Mutating a nanobody against a cupin domain protein

The target is a cupin type-2 domain-containing protein from unclassified Bacteroidota.

Target sequence: MKIAGNIFNSSINQNDPSEVFDTLFDGSVKIERILSSGHTTPGGQWYDQPADEWVLLIQGSAKLLFAENEEVTLEAGDYIFIPAHQKHRVSYTSSEPSCIWLAIHGQLKNIFLQK

Starting nanobody, numbered sequentially along the chain: QVQLQESGGGLVMTGGSLRLSCAVSGRTDSIKAAAWFRQAPGKEREFVSGMDWSTEGRYSADSVKDRFTISRDKTKNTVYLQMNSLKPEDTAVYYCAADKVNYGLAGFLEEQLDYWGQGTQVTVSS

Predicted starting complex, target first:
Amino acid sequence: MKIAGNIFNSSINQNDPSEVFDTLFDGSVKIERILSSGHTTPGGQWYDQPADEWVLLIQGSAKLLFAENEEVTLEAGDYIFIPAHQKHRVSYTSSEPSCIWLAIHGQLKNIFLQK
Amino acid sequence: QVQLQESGGGLVMTGGSLRLSCAVSGRTDSIKAAAWFRQAPGKEREFVSGMDWSTEGRYSADSVKDRFTISRDKTKNTVYLQMNSLKPEDTAVYYCAADKVNYGLAGFLEEQLDYWGQGTQVTVSS
Repeated sequence: MKIAGNIFNSSINQNDPSEVFDTLFDGSVKIERILSSGHTTPGGQWYDQPADEWVLLIQGSAKLLFAENEEVTLEAGDYIFIPAHQKHRVSYTSSEPSCIWLAIHGQLKNIFLQK
Repeated sequence: QVQLQESGGGLVMTGGSLRLSCAVSGRTDSIKAAAWFRQAPGKEREFVSGMDWSTEGRYSADSVKDRFTISRDKTKNTVYLQMNSLKPEDTAVYYCAADKVNYGLAGFLEEQLDYWGQGTQVTVSS
């Protein structure tokens, strides 16, 4: 058995102005590492996805804005479950330190709640 | 290289519907996201709707809230914008755009999209 990788790997090009995505697993669920640094969803844009998302903030701090002006602040180590079709956007991500996210996408209610 | 060509624009009455098409040609397997922008006369180009190809997540602008839906037909390499309940303020040139990167939490920024079509005119009359 061998180590598949390290989520703190910093070989990613730091000159790219957009978020950086690494697919860690792509099967019945998709697991991604996301690197962001001050990136936010532009004002007036809302994200709506067909899959459930479980997301952990490994490093940094961030704010998520949900419909009806509900804001959730995340610190390093926090995780949240975002159900499919829950509209949201990112209103803040820290740059020092930058954010490292681990996201799991899929039909997670079906997987996590199976008996 | 990737090329985008819009079609389906035209004149429509208030409350009507149109479907815009964006034919994607060239190295289509490299595309990870697509979006629609629009520009009214004398205004800056603004985001309308976008789609991440990997998660099939969709972004929408508040200005078109629930009236416009982006979709794609992977077999035809075509991106669509279904526009319903059209209003005079929707009058604009509509542009298709695409990019090789996924769009997650950051949404869609005009300066980050590499490929653009020439635009198609939509005119909504009262």

All structures and binding effects here are computed estimates that only experiments could confirm.

What happens if the binder takes S54T in CDR2 and L109F in CDR3?

Result: The design ranks lower than the start. Binder Ser54 originally hydrogen-bonds to target Lys30, and Leu109 rests against target Pro42. Both replacements add bulk, but no reliable complex is predicted, so neither can be singled out.

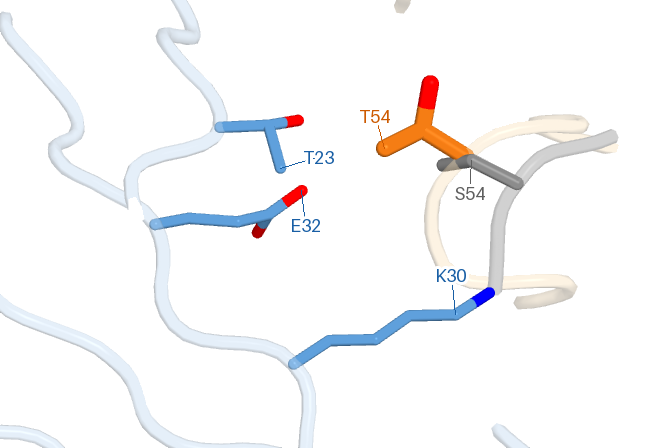
S54T near target Thr23, Lys30 and Glu32, with the old side chain gray, the new one orange and target residues blue. These views use one predicted model apiece and draw its polar contacts as dashes; the discussion ignores those that don't recur across predictions.

How does the starting design respond to Y59V with G104S?

Result: Predicted affinity falls. Binder Tyr59 lies against target Trp46 and Tyr47, while Gly104 only grazes target Glu19 and Phe21. Valine may be too short to replace the aromatic ring, though the mutant's placement is uncertain.

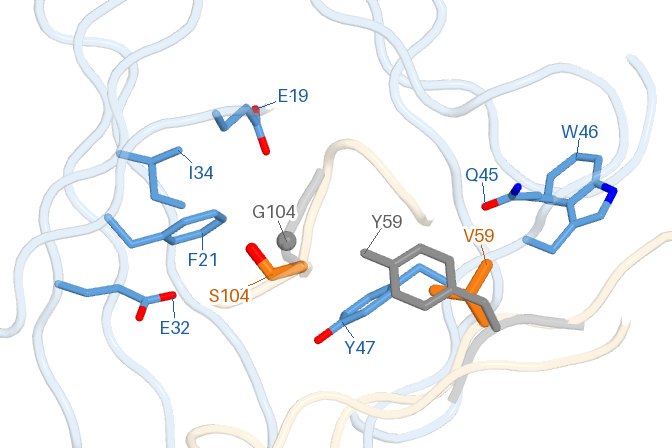
Y59V and G104S, with target Glu19, Phe21, Trp46 and Tyr47.

Suppose two glycines gain side chains, through G57I and G104E?

Result: The calculation strongly disfavors the pair and yields no dependable pose. Binder Gly57 skims target residues Tyr47 to Pro50, where a branched side chain may not fit, but the added charge at binder position 104 could also matter.

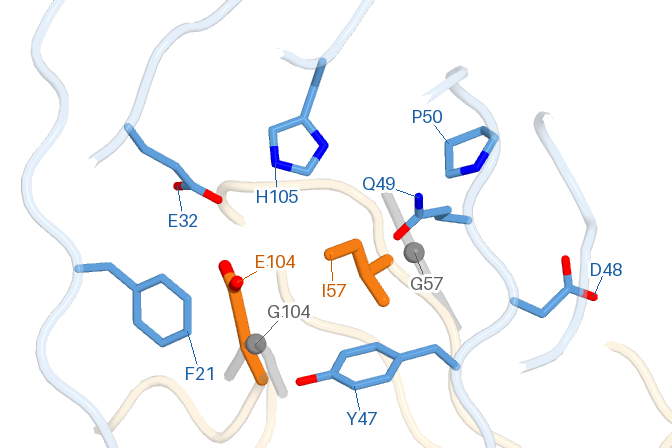
G57I and G104E, with target Phe21, Glu32 and Tyr47 through Pro50.

What does L105F do alone?

Result: The ranking is essentially unchanged, and the start remains the running best. Like leucine, phenylalanine packs against target Val90 and Trp101. It adds packing with target Glu19 and Ile34 but loses a backbone-to-backbone hydrogen bond with Thr41, perhaps an even trade.

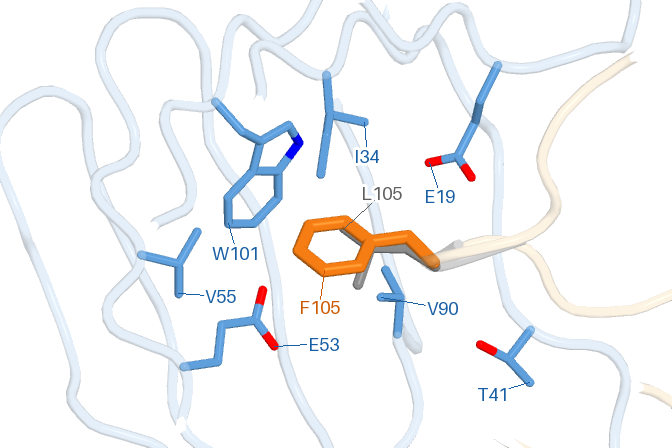
L105F among target Glu19, Ile34, Thr41, Val90 and Trp101.

Where does Y59R with N102I land?

Result: It ranks far lower. The mutations put a charge where binder Tyr59 meets the target's aromatic rings, and a hydrophobic branch where binder Asn102 meets target Phe21. Without a trustworthy structure, the cause stays open.

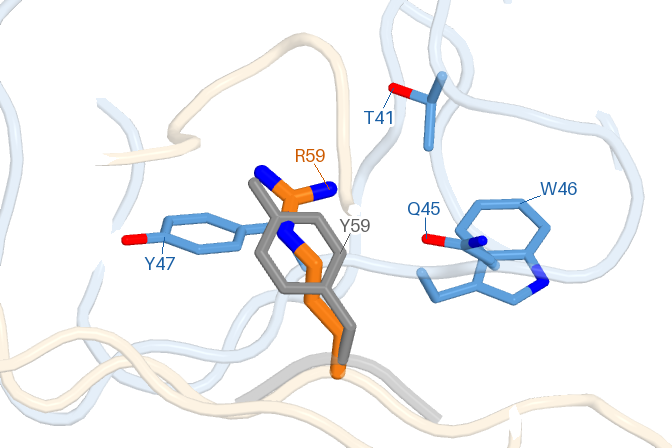
Y59R beside target Thr41, Gln45, Trp46 and Tyr47.

And a charge reversal, E56K?

Result: This mutant is inferior by the score. Binder Glu56 leans on target Pro50 without forming a salt bridge, and the lysine version cannot be placed reliably, so the contacts do not explain the loss.

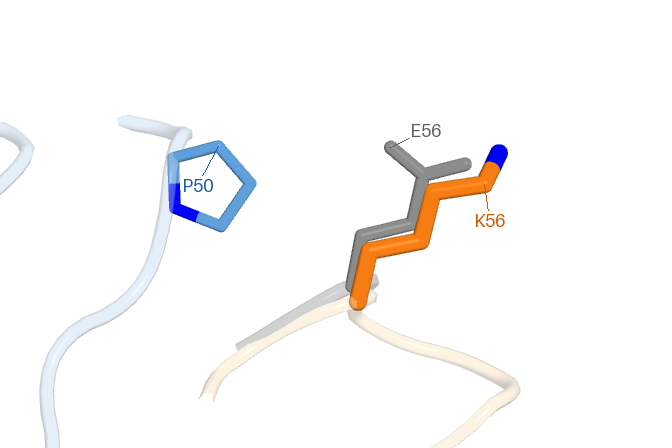
E56K next to target Pro50.

What follows from D52L and R58T, both in CDR2?

Result: Predicted affinity rises, making this the running best. Binder Leu52 packs against target Tyr47, which aspartate hardly reached. Binder Thr58 keeps the backbone pairing with target Asp48 and adds a hydrogen bond to that residue's backbone. Either gain might outweigh the lost bond between binder Ser54 and target Lys30.

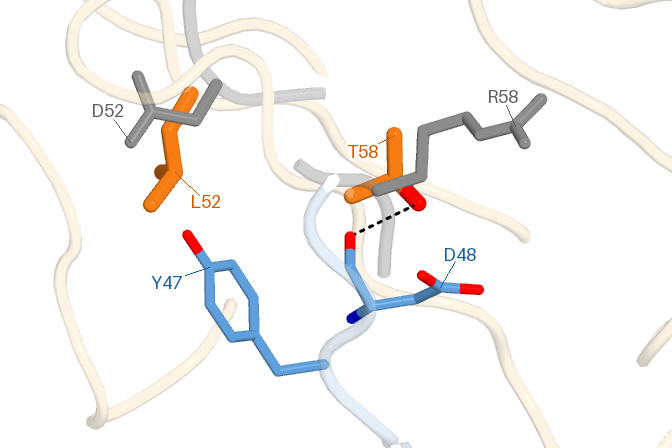
D52L and R58T with target Tyr47 and Asp48.

On that background, how do Y59S and G104T fare?

Result: They are far inferior by the score, with no convincing pose. In the running best, binder Tyr59 covers target Thr41, Trp46 and Tyr47. Little serine probably cannot do the same, although Thr104 may share responsibility.

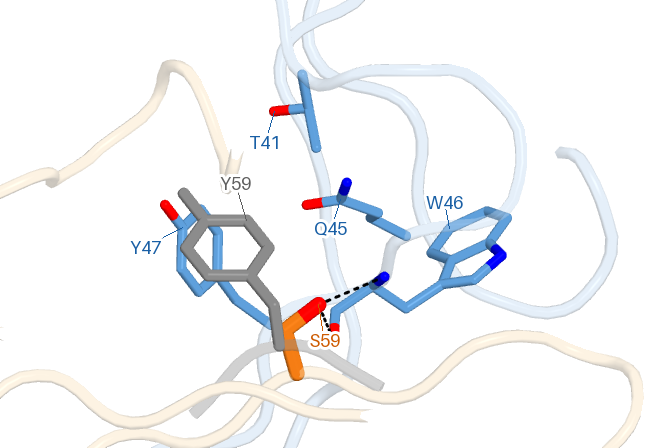
Y59S with target Thr41, Gln45, Trp46 and Tyr47.

What if L105F returns, accompanied by Y103R?

Result: The calculation favors the pair, and both are carried forward. Binder Phe105 keeps the packing on target Val90 and Trp101, extends it to Glu19 and Ile34, and this time gains backbone pairing with Thr41. Binder Arg103, like the tyrosine before it, merely brushes target Glu19 and Phe21. Since L105F alone was neutral on the earlier background, the credit cannot be assigned.

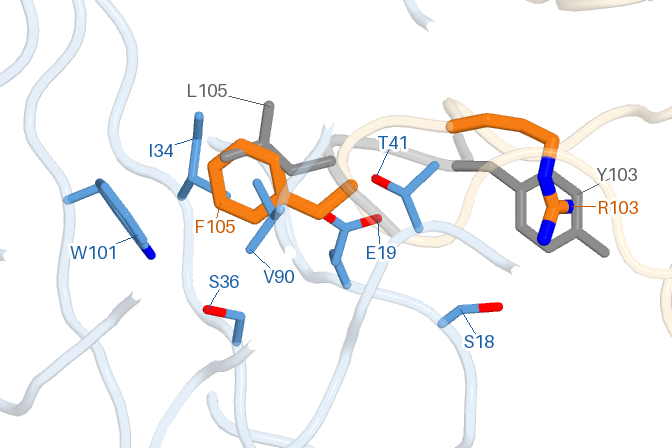
Y103R and L105F, with target Glu19, Ile34, Thr41, Val90 and Trp101.

How about exchanging two phenylalanines, with F105N and F108I?

Result: The design ranks lower. Binder Asn105 still touches target Val90 but gives up packing with Glu19, Ile34 and Trp101, along with the Thr41 backbone pairing. Binder Ile108 retains the backbone hydrogen bond to target Gln45, and binder Ala106 gains packing on Glu19. Polar asparagine plausibly suits this hydrophobic patch poorly, but the round does not isolate it.

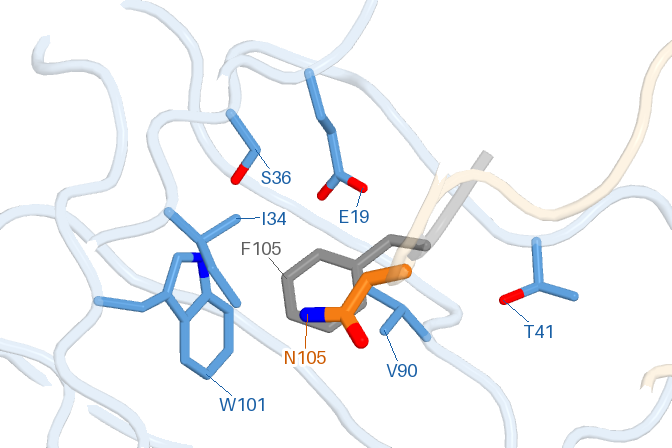
F105N among target Glu19, Ile34, Val90 and Trp101.

What comes of G104R by itself?

Result: It is superior by the score and joins the running best. Binder Arg104 preserves the backbone hydrogen bond to target Glu19, packs along Phe21, Ile34 and Tyr47, forms a salt bridge with Glu53 and hydrogen-bonds to His88. A long hydrocarbon stem with a positive tip appears to match this site. Serine, threonine and glutamate lack that combination, though each was tried only alongside another mutation.

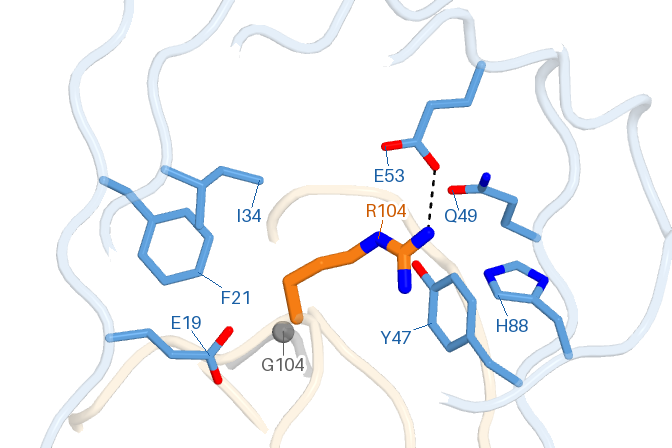
G104R with target Phe21, Ile34, Tyr47, Glu53 and His88.

Which way do G57H and F108Q move the ranking?

Result: Predicted affinity falls steeply, and the complex has no well-defined arrangement. Histidine may crowd the target's Tyr47 to Pro50 stretch. Glutamine removes the ring of binder Phe108, whose backbone bonds to target Gln45, so either could contribute.

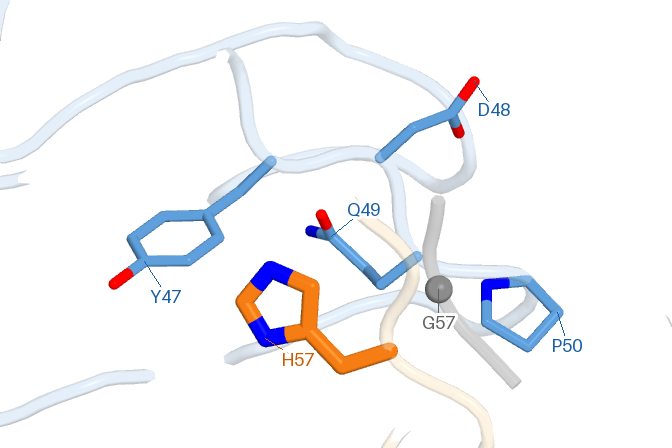
G57H beside target Tyr47, Asp48, Gln49 and Pro50.

What about Y59R paired with G107I?

Result: This pair is heavily disfavored by the calculation. Binder Tyr59 by now contacts target Thr41, Gln45, Trp46 and Tyr47, while Gly107 lightly touches target Pro42 and Gln45. Lost aromatic packing and added bulk are both plausible causes, with no reliable pose to distinguish them.

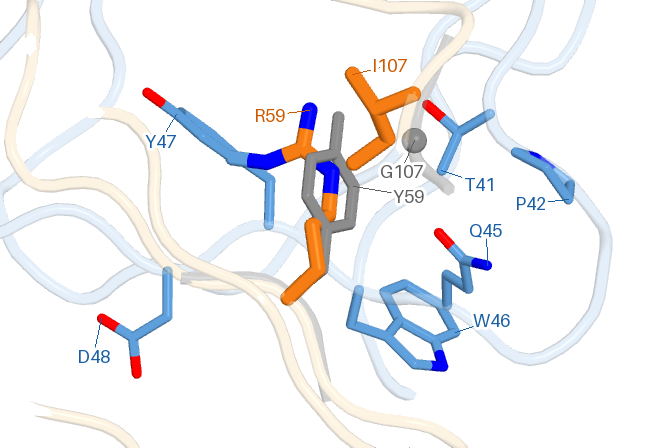
Y59R and G107I, with target Pro42, Gln45, Trp46 and Tyr47.

What happens when F108G removes a side chain altogether?

Result: The design ranks much lower. The backbone hydrogen bond to target Gln45 disappears, binder Tyr59 loses its own contact with Gln45, and binder Arg104 loses its bond to target His88. New packing between binder Glu56 and target Pro50 does not compensate. The ring may hold CDR3 in shape, whereas glycine lets it flex.

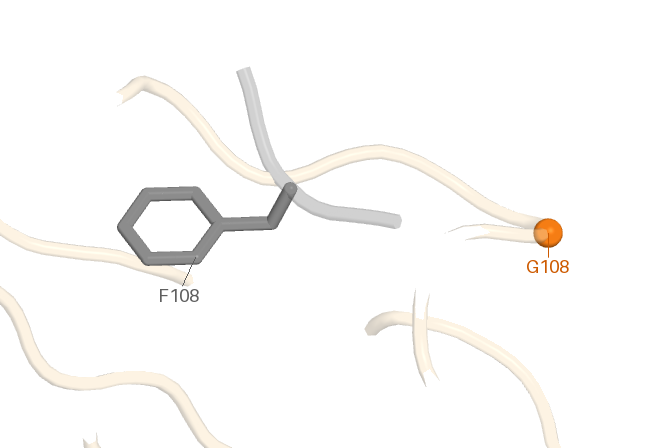
F108G, with the old binder laid onto the new pose and no target residue near enough to draw.

And what is the effect of G57L alone?

Result: Predicted affinity drops sharply. Binder Leu57 packs against target Tyr47 and Gln49, binder Lys65 reaches target Lys87, and binder Arg104 gains a hydrogen bond to Tyr47. However, binder Leu52 and Thr55 lose their hold on Tyr47, and Tyr59 parts from target Gln45. Leucine seems to make its contacts by displacing more useful ones.

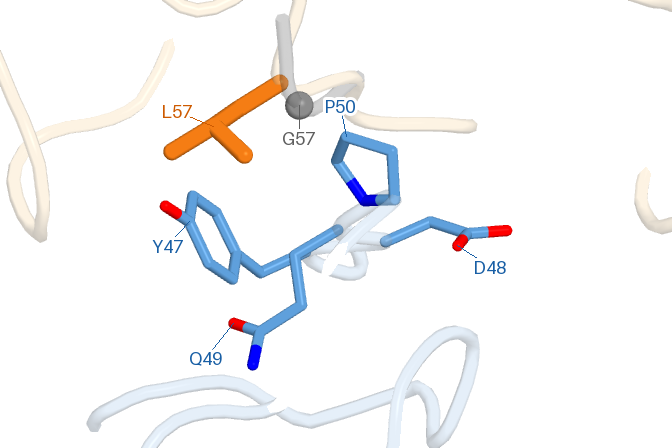
G57L against target Tyr47, Asp48, Gln49 and Pro50.

The best design overall carries D52L, R58T, Y103R, G104R and L105F, and it ranks far higher than the start.

Final sequence: QVQLQESGGGLVMTGGSLRLSCAVSGRTDSIKAAAWFRQAPGKEREFVSGMLWSTEGTYSADSVKDRFTISRDKTKNTVYLQMNSLKPEDTAVYYCAADKVNRRFAGFLEEQLDYWGQGTQVTVSS

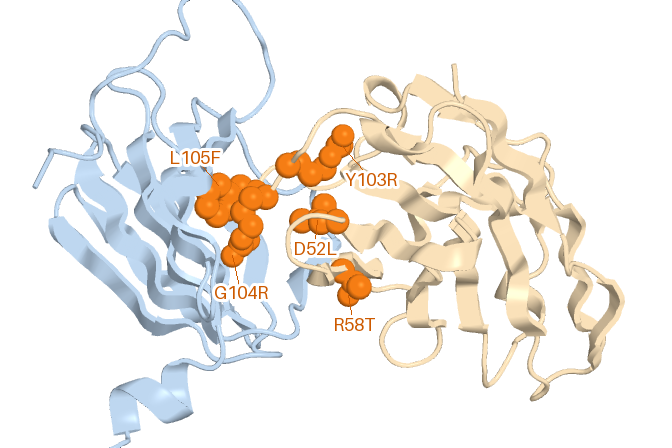
The final complex, with the target pale blue, the binder pale orange and side chains that differ from the start as orange spheres.

So what does this target want from a binder? In CDR3, the predictions favor arginine at 104, reaching past target Phe21, Ile34 and Tyr47 to Glu53, and a hydrophobic phenylalanine or leucine at 105, against target Val90 and Trp101. They also favor keeping binder Phe108, even though its contact is through the backbone.

In CDR2, they favor an aromatic Tyr59 against target Trp46 and Tyr47, and the combination of Leu52 and Thr58, with Thr55 hydrogen-bonding to target Tyr47. The backbones of binder residues 58, 60 and 62 pair with target Asp48, Trp46 and Gly44. Framework Phe47 meets target Gln45 and Asp66 forms a salt bridge with target Lys87, although no framework position was varied.

The predictions argue against bulk at binder position 57, lysine at 56 and glycine at 108. Less directly, from paired mutations, they also discourage replacing Tyr59 or making position 105 polar.